Biochemist: The target is phosphoglycolate phosphatase from Bacillales: MNILWDFDGTLFNTYPAYTDILYEVLGSRVSKEEILSHLKISFTHAVKHFGIDEEQVQRILAKEQDLHPANTPPFPYVENILKFSDINVIMTHKPRKEVVYILDYYGWMKYFKEIVAGDDGYPKKPDPSSYIYLHNKYGVDLVIGDREIDIMPAKVIGIKTCLFQNNTPGADMYLTTYEDFFKNLIEV

The starting nanobody, numbered sequentially along its chain, is: QVQLVESGGGMVQPGGSLRLSCAASGFPDDQDDMHWVRRAPGKGPEWVSTIWQSHKHSSYADSVEGRFTISRDNAKNTLYLQMNSLKPEDTALYYCAKRGGAGAKMMTLYWGQGTQVTVSS

This is the structural model for those sequences.
């Protein structure tokens, strides 16, 4: 089985750390739950919604660059899926240096055949160009992401989809925890 | 008709060894990955190990790594699991599993009836 993965909120539990950064920059005026809900839409949306100015944006980005990988751990049980899979690839808007930094810290570079990062020059999701590239090269069987924009390119090209910790209709599979992945593969 | 038949289960004391076997038949040749999955009492399926014969690779869940060895005899179309240093938490129904080819969902695992392994004093 060959899997295409999103990174943030899918492989690595990065949103708690991002939420804490925004909470600090906003001066604790907005609840962490509210910040998270808007971050899950997009960073650009959250910036607009909370009225975050350019100086605050630069502070946020600087704090994100300083995050230690131990503060952005992988989701439990996901490593078993990586070990089960024949080929794993990443497509993410995250910069390559940040992806590699986290993967290197956990010793997980070995699991990924290829990484398409945010600075590789592909159009952003939901444009299917990066997914078409990876699918043509590796034969992707399943796309896993935490947001609708992660699965939309896969639906365009006919690849099976999984939403992680997102109940929005339109995916072939839904997971709250990766412990349940193998239960979803058993069918007669 | 695809078929998987597990055997070699039994009762063993902690620290003991068992060798499980799985005879596979009726599968297309286009997918060469085979798996062991186990089901402890009151729990869902747990992945144990995978082998890719064409790549000569194997992988293991952390709970069994260093104690279990997956292997395959392609001439006999038989999968094996050598289980050493068995613990009470290894008590489960053990299944071999293989992806279906044409006429099955690509994410679907076929599995057999299983073979019971019981580790107790």
């Amino acid at each position: 089985m060959n899997i295409l993965w999103d990174f943030d909120g899918t492989l690595f539990n990065t949103y708690p750390a991002y939420t804490d950064i925004l909470y600090e920059v906003l001066g604790s005026r907005v609840s962490k739950e509210e910040i998270l809900s808007h971050l899950k839409i997009s960073f650009t949306h959250a910036v607009k919604h909370f009225g975050i100015d350019e100086e605050q944006v630069q502070r946020i980005l600087a704090k994100e660059q300083d995050l230690h990988p131990a503060n952005t751990p992988p989701f439990p049980y996901v490593e078993n899926i990586l070990k089960f899979s024949d080929i794993n690839v990443i497509m993410t808007h995250k910069p390559r240096k940040e992806v590699v930094y986290i993967l290197d810290y956990y010793g997980w570079m070995k699991y990924f055949k290829e990484i398409v990062a945010g600075d590789d020059g592909y159009p952003k999701k939901p444009d299917p160009s990066s997914y078409i590239y990876l699918h043509n090269k590796y034969g992707v069987d399943l796309v896993i992401g935490d947001r609708e924009i992660d699965i939309m390119p896969a639906k365009v090209i006919g690849i099976k989809t999984c939403l992680f910790q997102n109940n929005t209709p339109g995916a072939d599979m839904y997971l709250t925890t990766y412990e349940d992945f193998f239960k979803n593969l058993i069918e007669v | 008709q695809v078929q998987l038949v597990e055997s070699g289960g039994g009762m063993v004391q902690p620290g003991g060894s068992l060798r499980l076997s799985c005879a596979a038949s009726g599968f297309p040749d286009d997918q060469d990955d085979m798996h062991w999955v186990r089901r402890a009492p009151g729990k869902g399926p747990e992945w144990v190990s995978t082998i890719w014969q064409s790549h000569k690779h194997s992988s293991y869940a952390d709970s069994v790594e260093g104690r279990f060895t997956i292997s395959r005899d392609n001439a006999k179309n038989t999968l094996y699991l050598q289980m050493n240093s068995l613990k009470p938490e290894d008590t489960a129904l053990y299944y071999c599993a293989k992806r279906g080819g044409a006429g099955a969902k690509m994410m679907t695992l076929y599995w057999g009836q299983g073979t019971q392994v019981t580790v107790s004093s």

Structural biologist: Every structure and outcome here is a computed prediction, with no laboratory measurement behind it.

Biochemist: The first mutant changes the binder's arginine 99 to lysine. What happens?

Structural biologist: Arg99, in CDR3, rests against the target's Met1 and forms a salt bridge with its Asp141. The swap is a large predicted loss, leaving no reliable binding pose. Lysine keeps the charge, so arginine's reach or its flat guanidinium group may matter. The starting design remains the reference, our best so far.

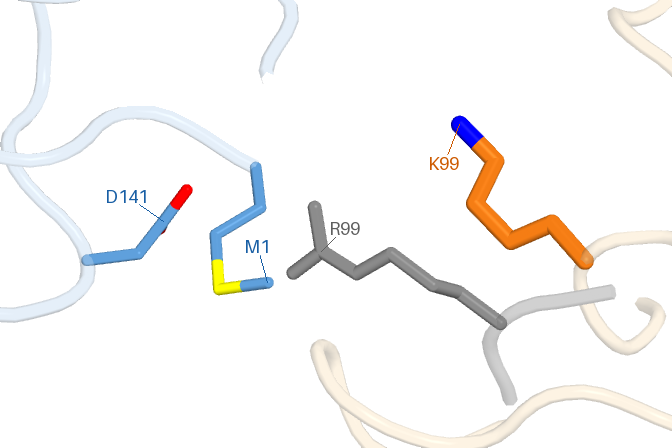
Arginine 99 to lysine near target Met1 and Asp141, with the old side chain gray, the new one orange and target residues blue. These views use one predicted model apiece and draw its polar contacts as dashes; the text goes by what most predictions agree on, which may be fewer bonds.

Biochemist: What about threonine 50 to methionine with threonine 108 to methionine?

Structural biologist: Thr50 in CDR2 grazes target Phe84, and Thr108 in CDR3 lies against target Glu187. This mutant scores far below the reference and cannot be placed with confidence. A longer side chain might crowd Phe84, but either swap could be responsible.

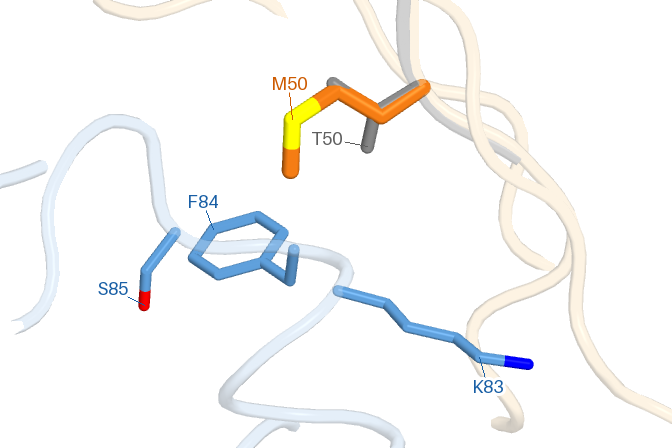
Threonine 50 to methionine, laid onto the reference pose, with target Lys83, Phe84 and Ser85.

Biochemist: And arginine 99 to asparagine?

Structural biologist: This again replaces the side chain touching target Met1 and Asp141, and it is expected to reduce affinity sharply. No dependable pose emerges. Asparagine is short and neutral, but given the lysine result, charge alone is unlikely to be the explanation.

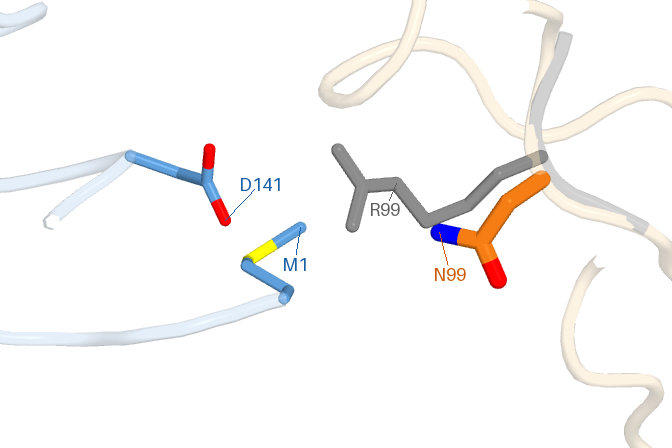
Arginine 99 to asparagine beside target Met1 and Asp141.

Biochemist: Suppose we change lysine 105 to arginine and methionine 107 to aspartate.

Structural biologist: Both are in CDR3. Lys105 pairs with target Glu187, while Met107 nestles among the target's Met1, Leu142, Lys160 and Leu185. The combination is computed to be strongly unfavorable, and its placement is uncertain. I suspect the cost of burying a carboxylate in a largely greasy patch, though that swap isn't isolated.

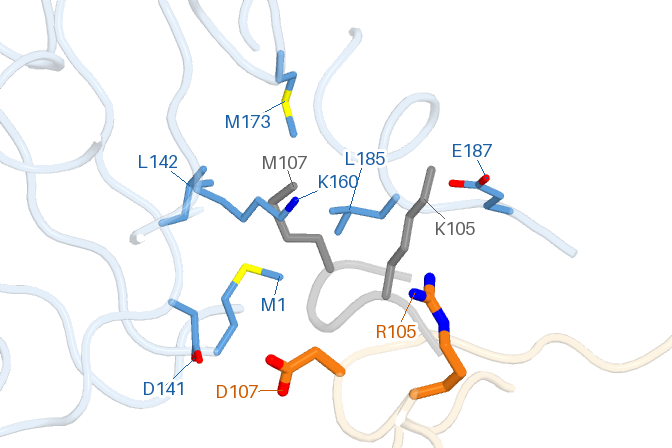
Methionine 107 to aspartate and lysine 105 to arginine, laid onto the reference pose near target Met1, Leu142, Leu185 and Glu187.

Biochemist: How about tryptophan 52 to asparagine plus leucine 109 to isoleucine?

Structural biologist: Trp52 in CDR2 covers target Phe84, Ser85 and Asp86. Leu109 in CDR3 touches target Phe84 and Leu185, and shares a backbone hydrogen bond with the latter. The mutant ranks far lower, without a convincing pose. Losing the ring may uncover Phe84, and isoleucine's branching near the main chain may disturb the backbone pairing.

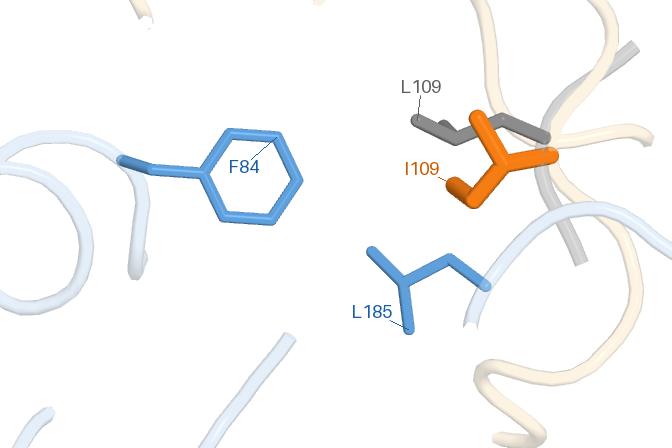
Leucine 109 to isoleucine with target Phe84 and Leu185.

Biochemist: What comes of histidine 55 to asparagine with threonine 108 to arginine?

Structural biologist: His55 in CDR2 only brushes target Asp86, and Thr108 leans on target Glu187. The mutant scores about level with the reference, which stays. Asn55 has no lasting contact, and Arg108 skims target Leu185. The binder's Arg99 also loses its bridge to target Asp141, suggesting that this bridge isn't the whole of its value.

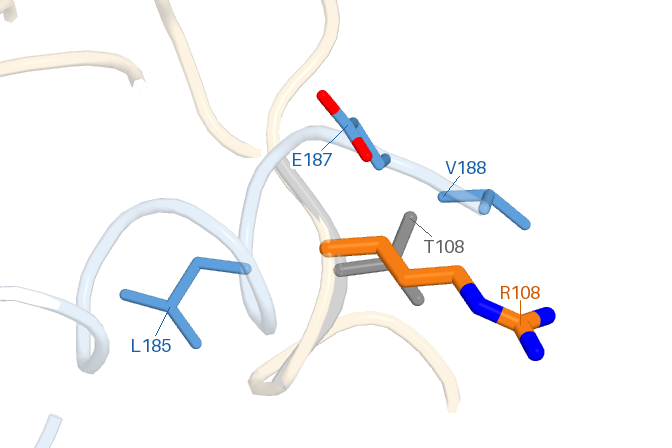
Threonine 108 to arginine near target Leu185, Glu187 and Val188.

Biochemist: And histidine 35 to leucine with methionine 107 to isoleucine?

Structural biologist: His35 in CDR1 sits against target Phe84, and Met107 occupies the patch around target Met1 and Leu142. Together the swaps bring a large predicted loss. With no trustworthy pose, the contacts can't tell us which is at fault.

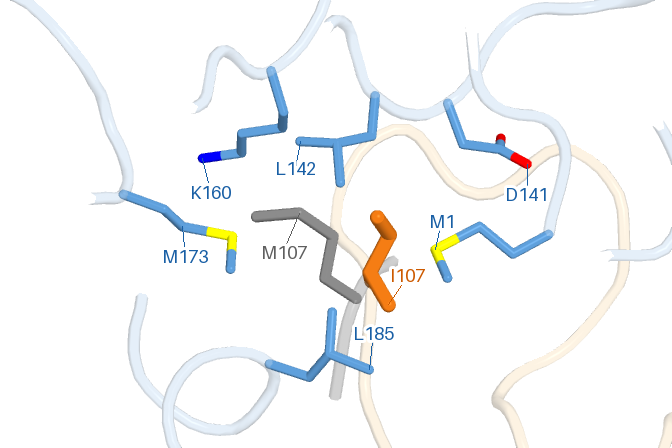
Methionine 107 to isoleucine among target Met1, Leu142, Lys160 and Leu185.

Biochemist: What does histidine 57 to arginine do?

Structural biologist: His57, in CDR2, has no consistent contact with the target. The swap is a predicted gain, and this mutant becomes the reference. Arg57 forms a salt bridge with target Asp86 and hydrogen bonds to its backbone. The longer, positive side chain probably reaches an acidic loop residue that histidine cannot.

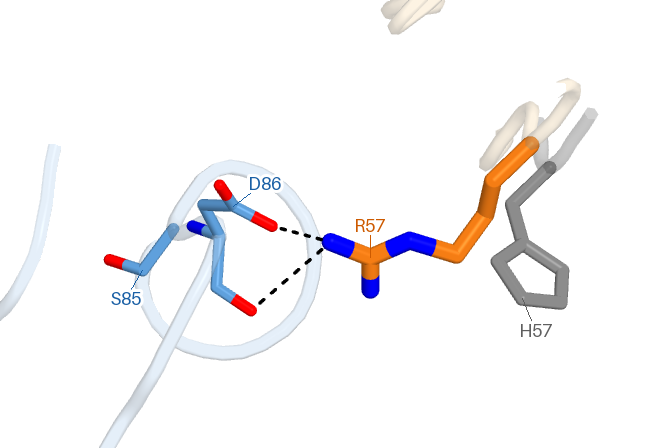
Histidine 57 to arginine beside target Ser85 and Asp86.

Biochemist: From there, what about arginine 57 to asparagine and leucine 109 to tryptophan?

Structural biologist: Arg57 holds target Asp86. In this reference, Leu109 touches target Phe84, Leu185 and Ile186, and pairs its backbone with those of Leu185 and Glu187. The mutant scores far below it. Asn57 loses hold of the target, while Trp109 meets target Met1, Phe84 and Leu185 but lacks the backbone bonds. The bulky ring may pry CDR3 away, although both swaps remove interactions.

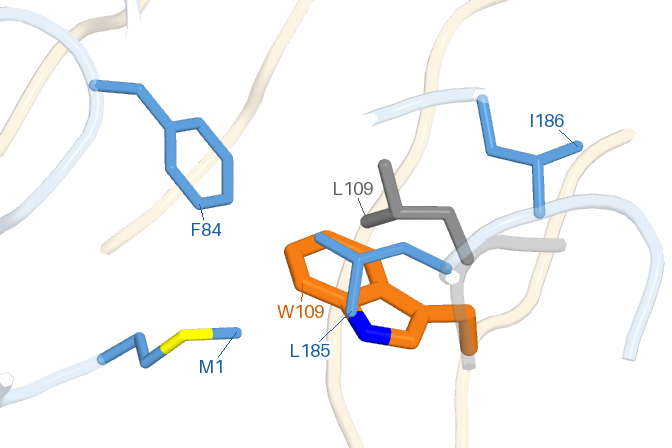
Leucine 109 to tryptophan with target Met1, Phe84, Leu185 and Ile186.

Biochemist: And arginine 57 to tyrosine with tyrosine 110 to lysine?

Structural biologist: Arg57 bridges to target Asp86, whereas Tyr110 in CDR3 hardly reaches target Glu187. The pair is expected to reduce affinity greatly. Lys110 gains a salt bridge with Glu187, but Tyr57 finds no stable partner. Apparently the new charge pair doesn't make up for the lost one.

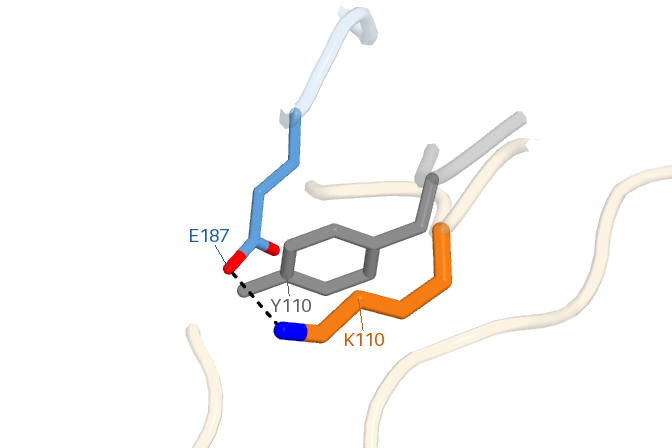
Tyrosine 110 to lysine beside target Glu187.

Biochemist: How does tryptophan 52 to tyrosine fare?

Structural biologist: Trp52 lies across target Phe84, Ser85 and Asp86, and this swap is computed to be highly unfavorable. Tyr52 hydrogen bonds to the target backbone at Lys83, Phe84 and Ser85, but no longer packs against Phe84. The binder's Tyr60 also loses its backbone bond to Lys83. Those losses may outweigh the new bonds, which must compete with water.

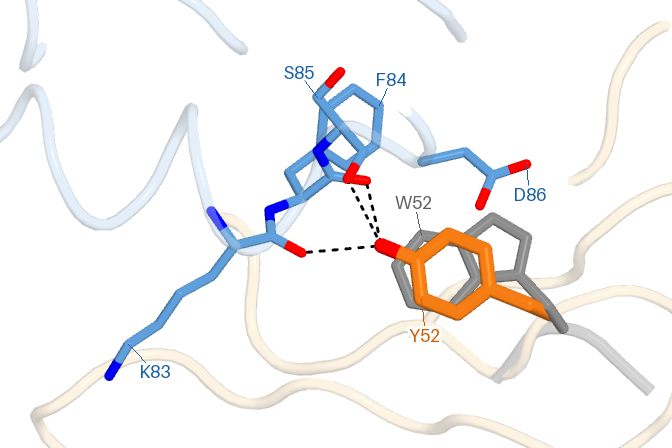
Tryptophan 52 to tyrosine with target Lys83, Phe84, Ser85 and Asp86.

Biochemist: What about methionine 107 to lysine?

Structural biologist: Here Met107 contacts target Met1 and Leu142. The mutant ranks lower. Lys107 trades those contacts for a salt bridge with target Asp141, which suggests that nonpolar packing is worth more here than a charge pair.

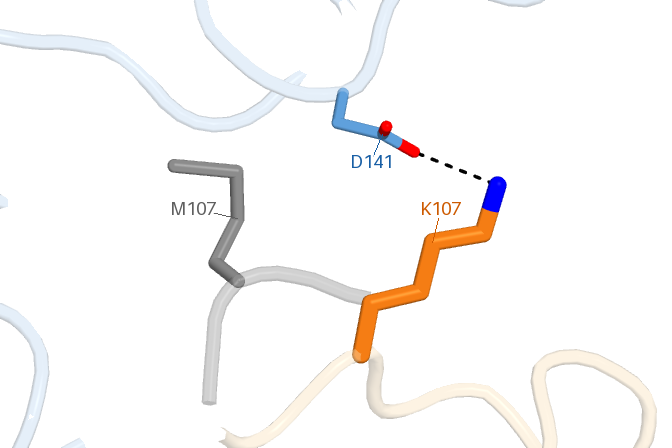
Methionine 107 to lysine near target Asp141, with the old binder laid onto the new pose.

Biochemist: And tryptophan 52 to histidine with methionine 107 to isoleucine?

Structural biologist: Trp52 spans target Phe84 through Asp86, and Met107 touches target Met1 and Leu142. This mutant scores above the reference and replaces it. His52 keeps the Phe84 packing while hydrogen bonding to the target's Asp86 and Lys83 backbone. Ile107 fits against target Met1, Asp141, Leu142, Lys160 and Leu185. The binder's His55 also engages target Asp86 and Ile87. Combining polar bonds with packing may explain the gain, but neither swap earns the credit alone. Since Ile107 is tolerated here, Leu35 looks the likelier culprit in their earlier pairing.

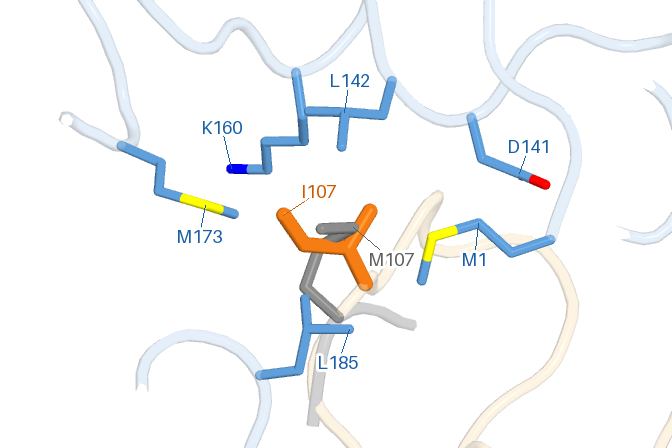
Methionine 107 to isoleucine with target Met1, Asp141, Leu142, Lys160 and Leu185.

Biochemist: What happens with lysine 105 to tyrosine?

Structural biologist: Lys105 now just grazes target Lys160. The swap is computed to be roughly neutral, so the reference stands. Tyr105 makes no persistent contact, and the position probably contributes little in this pose.

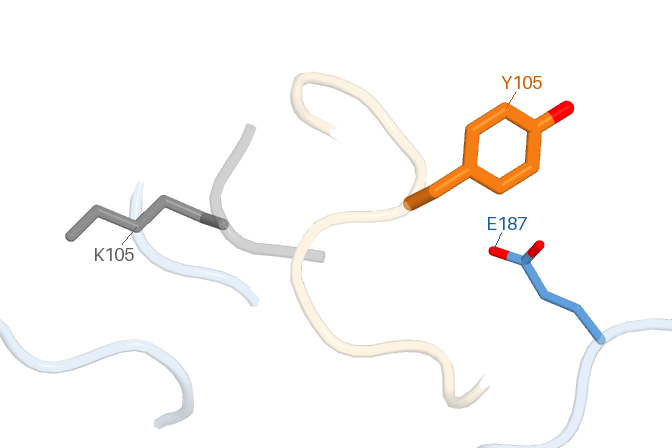
Lysine 105 to tyrosine near target Glu187, with the old binder laid onto the new pose.

Biochemist: Suppose we change aspartate 33 to lysine and leucine 109 to aspartate.

Structural biologist: Asp33 in CDR1 presses against target Asp86, like charge against like. Leu109 contacts target Phe84 and Leu185, with backbone bonds to Leu185 and Glu187. The result is a large predicted loss. Lys33 does bridge to Asp86, but Asp109 disengages and the pose shifts. Putting a charge where leucine meets a hydrophobic surface is the likelier cause.

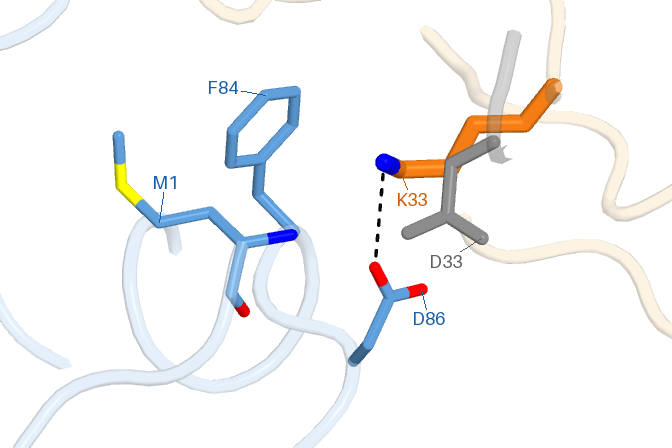
Aspartate 33 to lysine with target Met1, Phe84 and Asp86.

Biochemist: How about aspartate 33 to leucine and tyrosine 110 to arginine?

Structural biologist: Asp33 abuts target Asp86, and Tyr110 lightly touches target Glu187. This mutant ranks far lower. Leu33 lies against Asp86, Arg110 only brushes Glu187, and the binder's Arg57 loses its salt bridge. Leucine may shield the target's carboxylate from water without offering a hydrogen bond, though the swaps can't be separated.

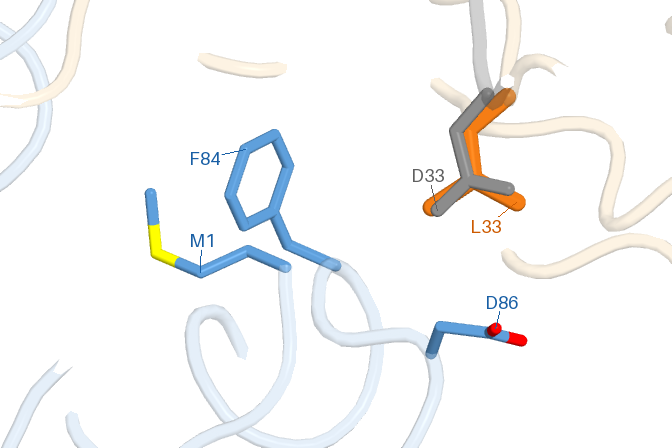
Aspartate 33 to leucine with target Met1, Phe84 and Asp86.

Biochemist: And aspartate 33 to serine with threonine 108 to arginine?

Structural biologist: Asp33 again faces target Asp86, while Thr108 skims target Leu185 and Glu187. The pair is expected to enhance affinity, and both swaps enter the reference. Ser33 hydrogen bonds to Asp86, and Arg108 merely grazes target Leu185 and Ile186. Replacing repulsion with a hydrogen bond plausibly helps, though the contacts are mixed: the binder's Asp32 now sits near Asp86, His55 loses its bond there and Arg57 its salt bridge.

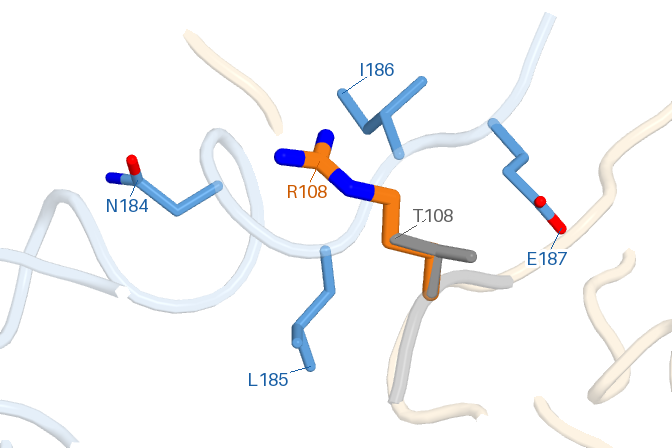
Threonine 108 to arginine near target Asn184, Leu185, Ile186 and Glu187.

Biochemist: What about lysine 105 to glutamine with tyrosine 110 to phenylalanine?

Structural biologist: Lys105 scarcely meets target Lys160, and Tyr110 now has no regular partner. The ranking is essentially unchanged, so the reference stays. Neither new side chain holds on to the target, as one might expect at the edge of an interface.

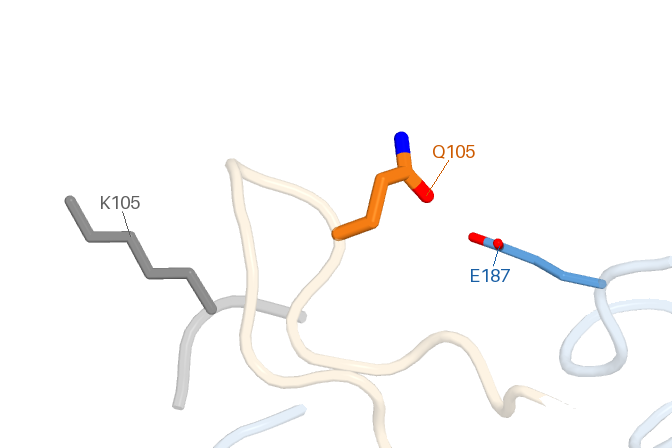
Lysine 105 to glutamine near target Glu187, with the old binder laid onto the new pose.

Biochemist: Which design ranks highest overall?

Structural biologist: The one carrying aspartate 33 to serine, tryptophan 52 to histidine, histidine 57 to arginine, methionine 107 to isoleucine and threonine 108 to arginine. It scores far above the start, with a confidently predicted interface. Its sequence is: QVQLVESGGGMVQPGGSLRLSCAASGFPDDQDSMHWVRRAPGKGPEWVSTIHQSHKRSSYADSVEGRFTISRDNAKNTLYLQMNSLKPEDTALYYCAKRGGAGAKMIRLYWGQGTQVTVSS

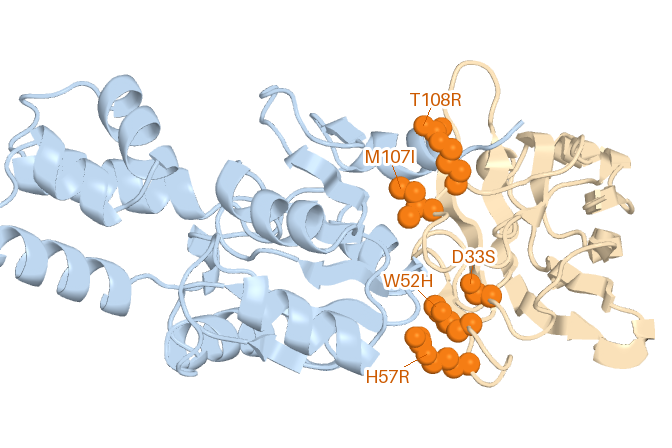
The final complex, with the target pale blue, the binder pale orange and side chains that differ from the start as orange spheres.

Biochemist: So what does this target want from a binder?

Structural biologist: The predictions favor hydrogen bond donors around target Asp86: a small polar residue at binder position 33, arginine at 57, and histidine at 52, whose ring also covers target Phe84 alongside the binder's His35.

In CDR3, they favor keeping Arg99 by target Met1 and Asp141, a nonpolar side chain at 107 in the patch around target Leu142, and leucine at 109, with its backbone paired to target Leu185. Binder positions 105 and 110 appear more permissive.

The framework contributes modelled contacts too, though no swap tests them. Its Trp47 rests on target Phe84 and Phe182, its Tyr60 and Asp62 hold target Lys83, and its Trp111 meets target Ile186.

The predictions argue against charges at binder positions 107 and 109, tryptophan at 109, shorter side chains at 99, and giving up packing on target Phe84 for extra polar bonds. Several of these preferences come from paired swaps, so they are best supported in the combinations described.